Q: What chemical problem does this site on a bacterial DUF503 domain-containing protein pose?

A: A binder must cover greasy side chains on the target's strands and adjoining helix while accommodating the charged groups among them. Every structure and binding effect described here is computed, not measured.

Q: Here is the target: MLLYLELKIFIRSSHSLKDKRQVVHSIKDRLKSRYNLSVSELNSDNKWQTATLGIAYVGQDGKDMERMKRNIEENIYLNGNAEILSVKEEIL

And the starting nanobody: QVQLVESGGGLVQPGGRLRLSCAASGFISRFGPVQWYRQSPGTERELVAAIGRNGRFSDYGDSVKGRFTISRDNAKTTVYLEMNSLKPEDTATYYCSAYRHLTQYWGRGTQVTVSS

Structure prediction before any mutation:
């Protein structure tokens, strides 16, 4: 089964595009290093405090998908510098 | 099963105010971000306001900035939308949405009508 997520996130304390890139890079690296998933930043707008992440995960069943969603959520909130604003989900 | 329930809609004159409430069958504080959307017949659903899990971030659609305020009281398990300086263009069904573990839940909506 394929889980696809689009997460729009807010980066607290971002004062520049450089600050945003550092936080986004850290989140992406942590997700890729901890889990067997693909993650990319998608172009959505030019705001320096928001970013959109596309995440793809191949899982075994619905229970595995729910576990991975909880793990992704925990990872994004880990350092207290990012907030999830919205989620778009597709299962393929 | 989680149920979101909106309340506080109604008929109001232009320039008037309303407060919408969104509550969950558990506690809304068990949810991540919460959003208000609105939709008029024949239009696409529009994001009105959003508030983060800890209540420290909020954002608004351009057409409601300065007039609407979103807040949450996790101790009372409720999220509010204060709507001031209401205009006929604000007439719509207003929906509450909340995320728990990245899964989105929706309320049934509450009607707001702004008419003289």
């Amino acid at each position: 089964m394929l889980l696809y997520l689009e997460l729009k996130i807010f980066i607290r304390s971002s004062h520049s595009l450089k600050d945003k890139r550092q936080v986004v890079h850290s989140i992406k690296d942590r997700l890729k290093s901890r889990y067997n998933l693909s993650v990319s930043e998608l172009n959505s707008d030019n705001k320096w405090q928001t970013a959109t992440l596309g995440i793809a995960y191949v899982g075994q069943d619905g229970k595995d998908m729910e576990r991975m969603k909880r793990n992704i959520e925990e990872n994004i909130y880990l350092n207290g510098n990012a907030e999830i604003l919205s989620v778009k989900e597709e299962i393929l | 099963q989680v149920q979101l329930v909106e309340s506080g809609g109604g008929l109001v004159q232009p320039g008037g105010r309303l407060r919408l409430s969104c509550a969950a069958s558990g506690f809304i504080s068990r949810f991540g971000p919460v959003q208000w959307y609105r939709q008029s017949p024949g239009t696409e659903r529009e994001l009105v306001a959003a508030i983060g899990r800890n209540g420290r971030f909020s954002d608004y659609g351009d057409s409601v900035k300065g007039r609407f305020t979103i807040s949450r009281d996790n101790a009372k398990t409720t999220v509010y939308l204060e709507m001031n300086s209401l205009k006929p263009e604000d007439t719509a069904t207003y929906y509450c949405s909340a995320y728990r573990h990245l899964t989105q839940y929706w309320g049934r909506g509450t009607q707001v009508t702004v008419s003289s």

Numbering runs sequentially along each chain. How do they meet?

A: The binder's CDR1 and CDR2 loops lie mainly against the target's strands, around Phe10 and Leu85. CDR3 spans the target's strand residue Val87 and the helix bearing Lys69 and Glu73. Each variant is compared with the parent sequence, the best design so far.

Q: Do Q35I and R53D improve predicted binding?

A: No, they make it far worse, leaving no reliable pose. Binder Gln35 only grazed the target, while Arg53 lay against target Tyr77 and made a backbone hydrogen bond to Glu83. Aspartate may be repelled by that glutamate, but neither mutation is isolated.

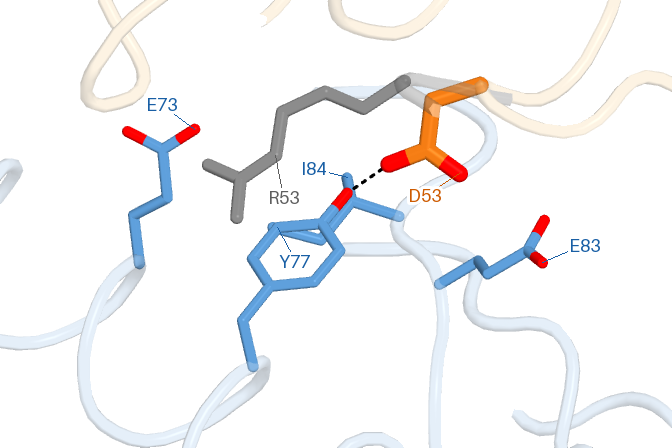
R53D near target Glu73, Tyr77 and Glu83, with the old side chain gray, the new orange and target residues blue. Dashes in these pictures mark polar contacts in a single prediction; a bond that most other predictions lack is treated as absent in the text.

Q: Following F57Y and H101G, how does the binder compare with the parent sequence?

A: It is predicted to bind worse. Binder Tyr57 still meets target Phe10 and Leu85. Glycine, however, gives up His101's contact with target Arg70 and hydrogen bond to Glu73, the likelier cause.

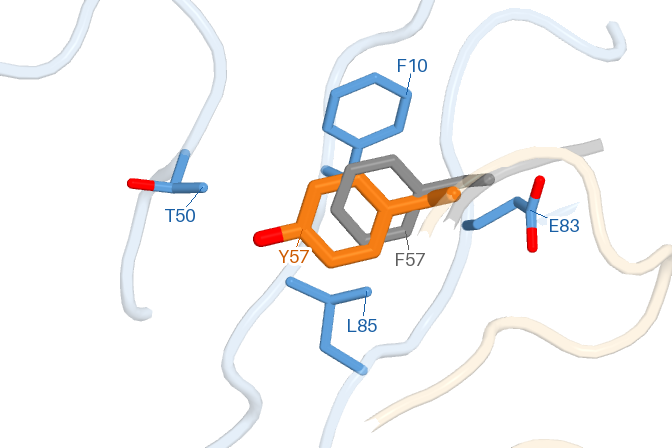
F57Y with target Phe10, Glu83 and Leu85.

Q: Could R56L and L102I cost the binder some grip?

A: Yes, the modelled grip loosens. Binder Leu56 removes a like-charge pairing with target Arg12. Ile102 keeps leucine's contacts with target Lys69, Ile72, Glu73 and Val87, adding Leu5 and Leu7. Both look helpful, so the contacts don't explain the loss.

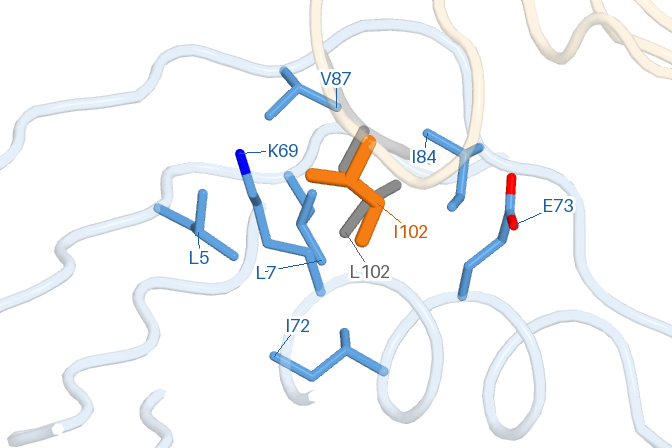
L102I with target Leu5, Leu7, Ile72 and Val87.

Q: Is the D59N and L102M variant an improvement or a regression?

A: A large predicted regression, with no dependable pose. Binder Asp59 only brushed target Lys47, whereas Leu102 sat between helix and strand. Flexible methionine may fit there poorly, though the lost charge could also matter.

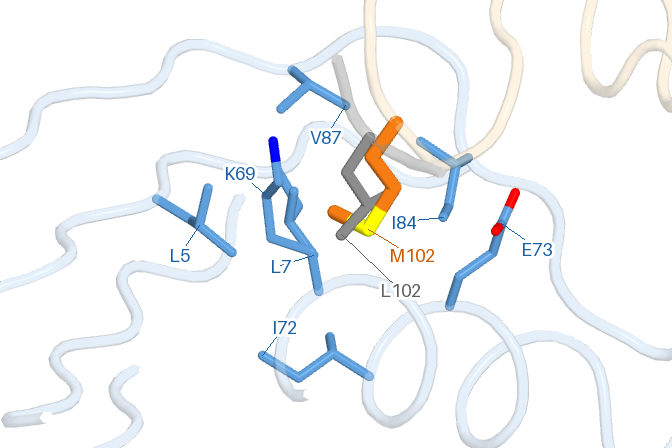
L102M with target Lys69, Ile72 and Val87.

Q: Do N54P and Y99Q improve binding?

A: No, the prediction is roughly neutral. Binder position 54 remains peripheral. Gln99 still touches target Val87 but loses tyrosine's hydrogen bond to its backbone and contact with Ser86. A new salt bridge from binder Asp59 to target Lys8 may compensate. The starting sequence remains the parent.

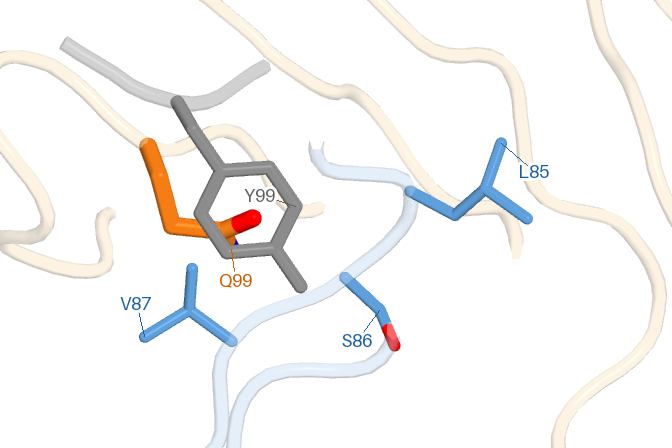
Y99Q with target Ser86 and Val87.

Q: How does the binder compare after N54D and L102V?

A: It is predicted to bind far worse, without a credible pose. Binder Asp54 would put negative charge near target Glu83, and valine shortens position 102's reach toward target Ile72. Either could be responsible.

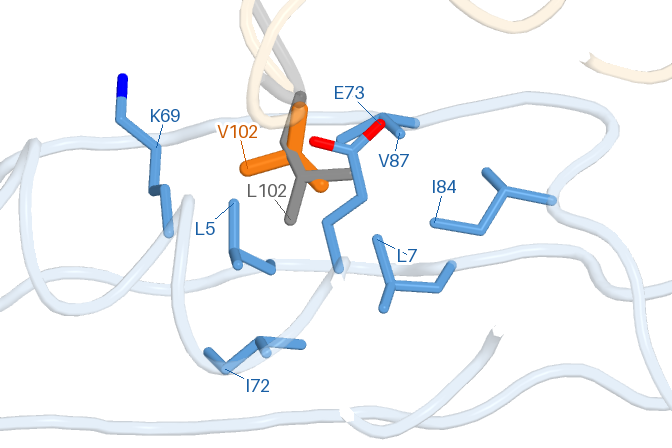
L102V with target Lys69, Ile72 and Val87.

Q: Could G52T cost some grip?

A: No, the computed grip tightens, and this becomes the parent sequence. Binder Gly52 hardly reached the target. Threonine hydrogen-bonds to target Glu83 and nestles against it and Leu85, so its hydroxyl and methyl seem suited to this mixed patch. Binder Asn54 also gains hydrogen bonding to Glu83, while Arg53 loses its own.

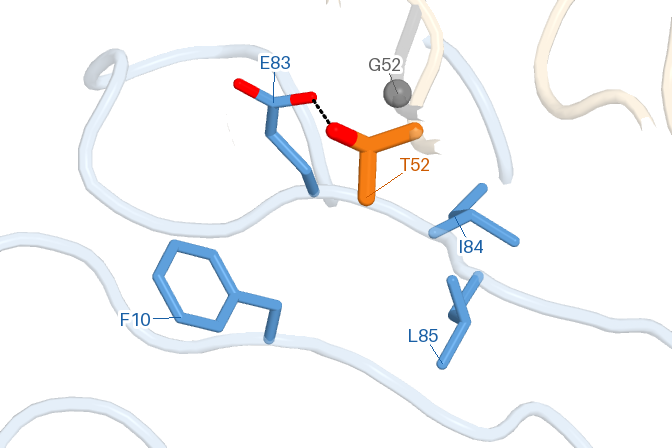
G52T with target Phe10, Glu83 and Leu85.

Q: Are N54S and Y99H an improvement or a regression?

A: A predicted improvement, and both carry forward. Binder Ser54 keeps asparagine's hydrogen bonding to target Glu83 with less bulk. His99 retains the bond to target Val87's backbone but leaves Ser86, and binder Gln35 gains a bond to target Leu85's backbone. The credit cannot be divided between the mutations.

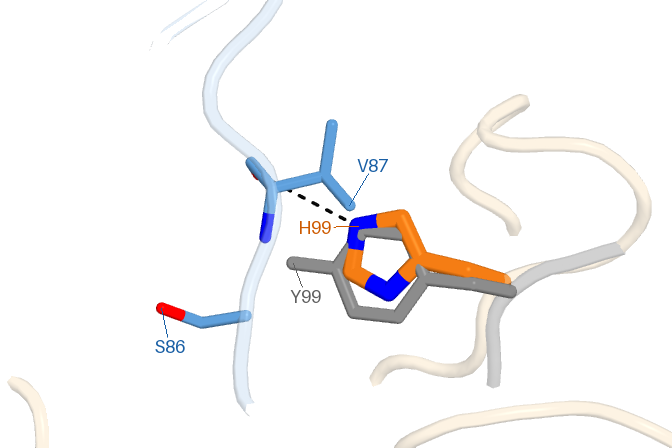
Y99H with target Ser86 and Val87.

Q: Do P33N and L102T improve binding?

A: No, predicted binding is far worse and the pose becomes uncertain. Binder Pro33 covered target Ile84 and Leu85, while Leu102 reached target Leu7, Ile72 and Val87. Both replacements bring polar groups to greasy surfaces, a plausible penalty.

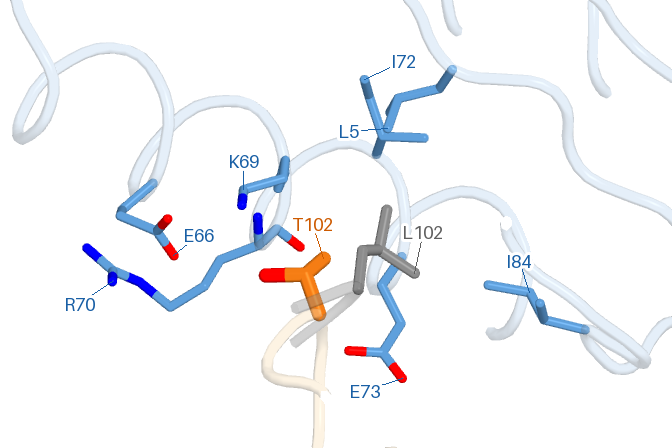
L102T with target Leu5, Ile72 and Ile84.

Q: Following S54A and D59T, how does the binder compare?

A: It is expected to bind comparably, so the parent sequence stands. Binder Ala54 loses the hydrogen bonds to target Glu83, and Thr59 loses the salt bridge to target Lys8. Apparently neither interaction is essential, perhaps because water can satisfy these groups instead.

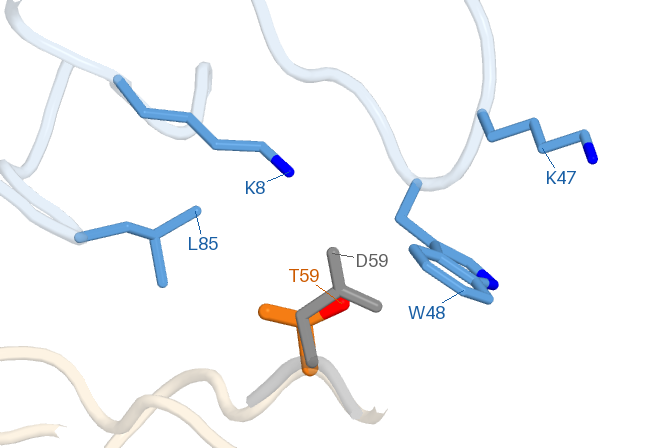
D59T with target Lys8, Lys47 and Leu85.

Q: Could T52S and H101Y cost some grip?

A: Yes, the predicted grip loosens. Binder Ser52 hydrogen-bonds to target Glu83 but, lacking threonine's methyl, no longer touches Leu85; binder Phe57 leaves that leucine too. Tyr101 stays against target Arg70 and now bonds to Glu73 through the backbone. Uncovering Leu85 may be the cost.

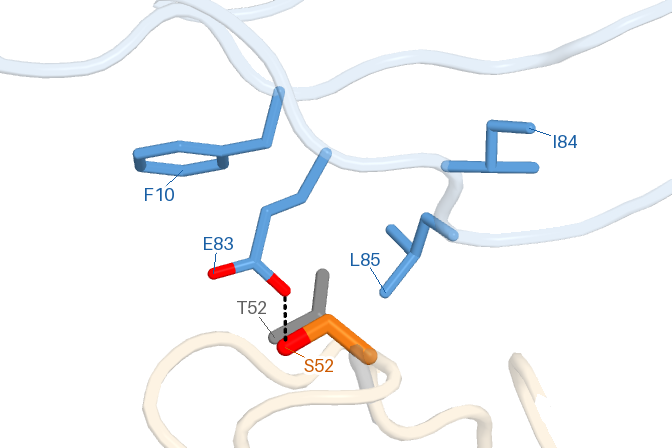
T52S with target Glu83 and Leu85.

Q: Is the H99L and H101Y variant an improvement or a regression?

A: A predicted improvement, and the new parent sequence. Binder Leu99 trades a hydrogen bond for packing on target Ser86 as well as Val87. Tyr101's broader ring lies against target Arg70 and Glu73, and both it and binder Leu102 make backbone hydrogen bonds to Glu73. Neither mutation is isolated, but tyrosine's presence here points toward T52S as the previous variant's problem.

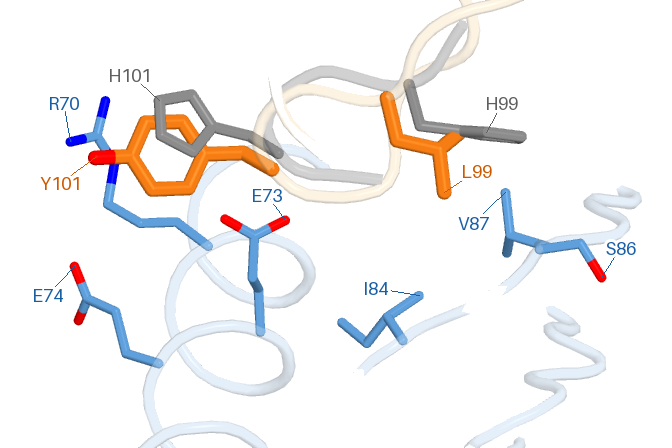
H99L and H101Y with target Arg70, Glu73, Ser86 and Val87.

Q: Do D59Q and L102F improve binding?

A: No, they make modelled binding far worse. Binder Gln59 loses the salt bridge to target Lys8. Phe102 adds contacts with target Leu5, Leu7 and Val87 but loses the backbone bond to Glu73. Since losing that salt bridge was tolerated earlier, the bulky ring is the stronger suspect.

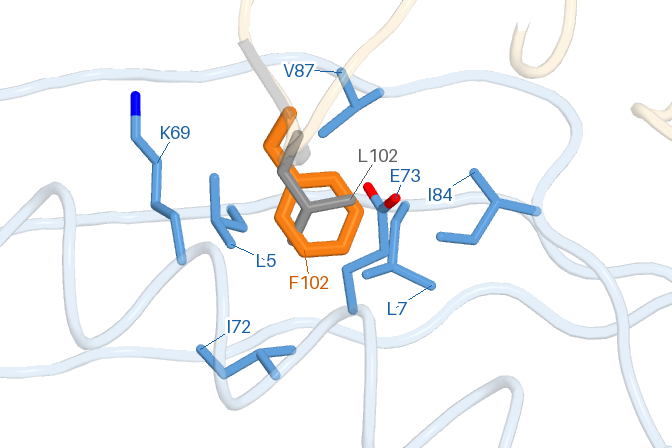
L102F with target Leu5, Leu7, Glu73 and Val87.

Q: Following F57Y alone, how does the binder compare?

A: Comparably, by prediction, and it is not kept. Binder Tyr57 retains target Phe10 and adds Gln49, Thr50 and Leu85 without evident benefit. This supports blaming H101G for the earlier loss, although the parent sequence differs.

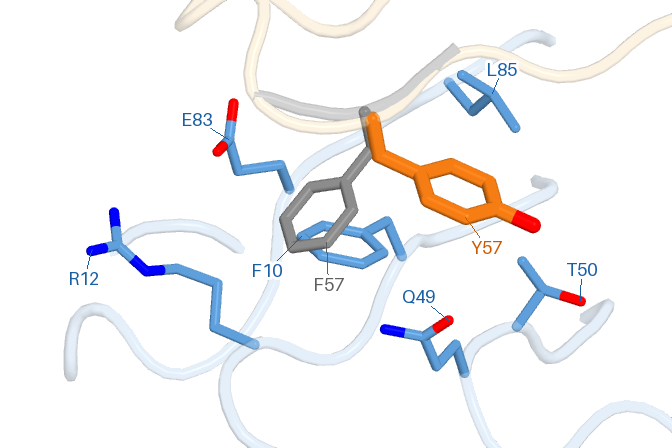
F57Y with target Phe10, Gln49, Thr50 and Leu85.

Q: Could S54T cost some grip?

A: No, the computed grip stays about the same, and serine remains. Binder Thr54 keeps a hydrogen bond to target Glu83 and exchanges the backbone bond for packing. Like alanine's result, this suggests a tolerant position.

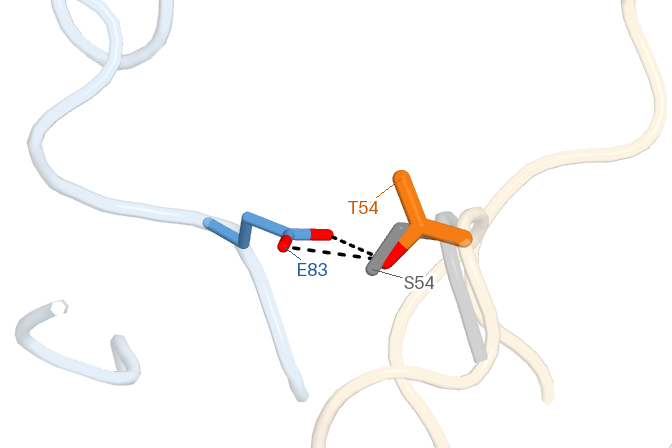
S54T with target Glu83.

Q: Is Q35I alone an improvement or a regression?

A: A predicted regression. Binder Ile35 still touches target Ser86 but cannot make glutamine's hydrogen bond to Leu85's backbone. That strand edge seems to want a polar partner.

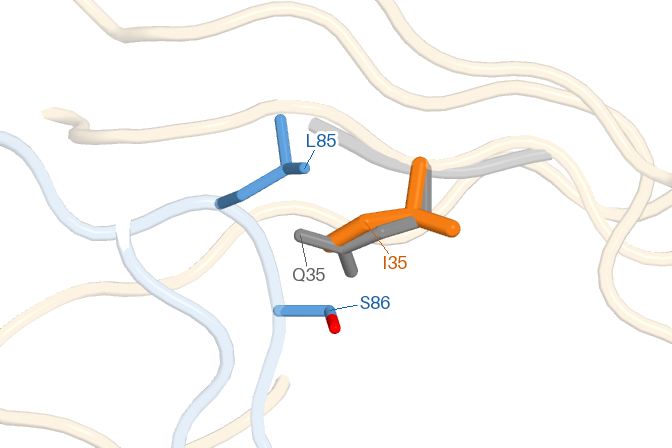
Q35I with target Leu85 and Ser86.

Q: Which design is best overall?

A: The one carrying G52T, N54S, Y99L and H101Y relative to the start, which is predicted to bind far better, with a confidently modelled interface: QVQLVESGGGLVQPGGRLRLSCAASGFISRFGPVQWYRQSPGTERELVAAITRSGRFSDYGDSVKGRFTISRDNAKTTVYLEMNSLKPEDTATYYCSALRYLTQYWGRGTQVTVSS

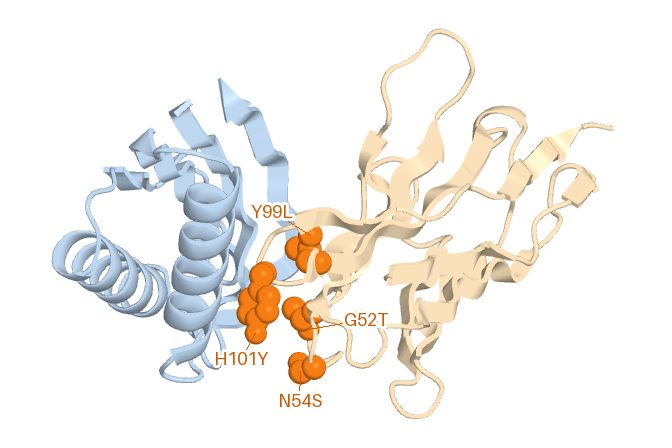
The final complex, with the target pale blue, the binder pale orange and side chains that differ from the start as orange spheres.

Q: What does this target want from a binder?

A: Along the target's strand from Glu83 to Val87, the predictions favor binder Thr52 against Glu83 and Leu85, Gln35 bonding to the backbone, and Pro33 and Leu99 providing nonpolar cover. Single mutations support the first two most directly. At the target's helix, they favor binder Tyr101 over Arg70 and Glu73, and Leu102 beside Ile72. Every variant replacing that leucine fares worse, though each carries another mutation.

Binder position 57 accepts phenylalanine or tyrosine against target Phe10, position 54 accepts several small neutral residues, and Asp59's salt bridge appears optional. The predictions argue against isoleucine at binder position 35 and, less directly, against trimming positions 52 or 101 or placing acids near target Glu83. Extra contacts alone do not ensure better predicted binding.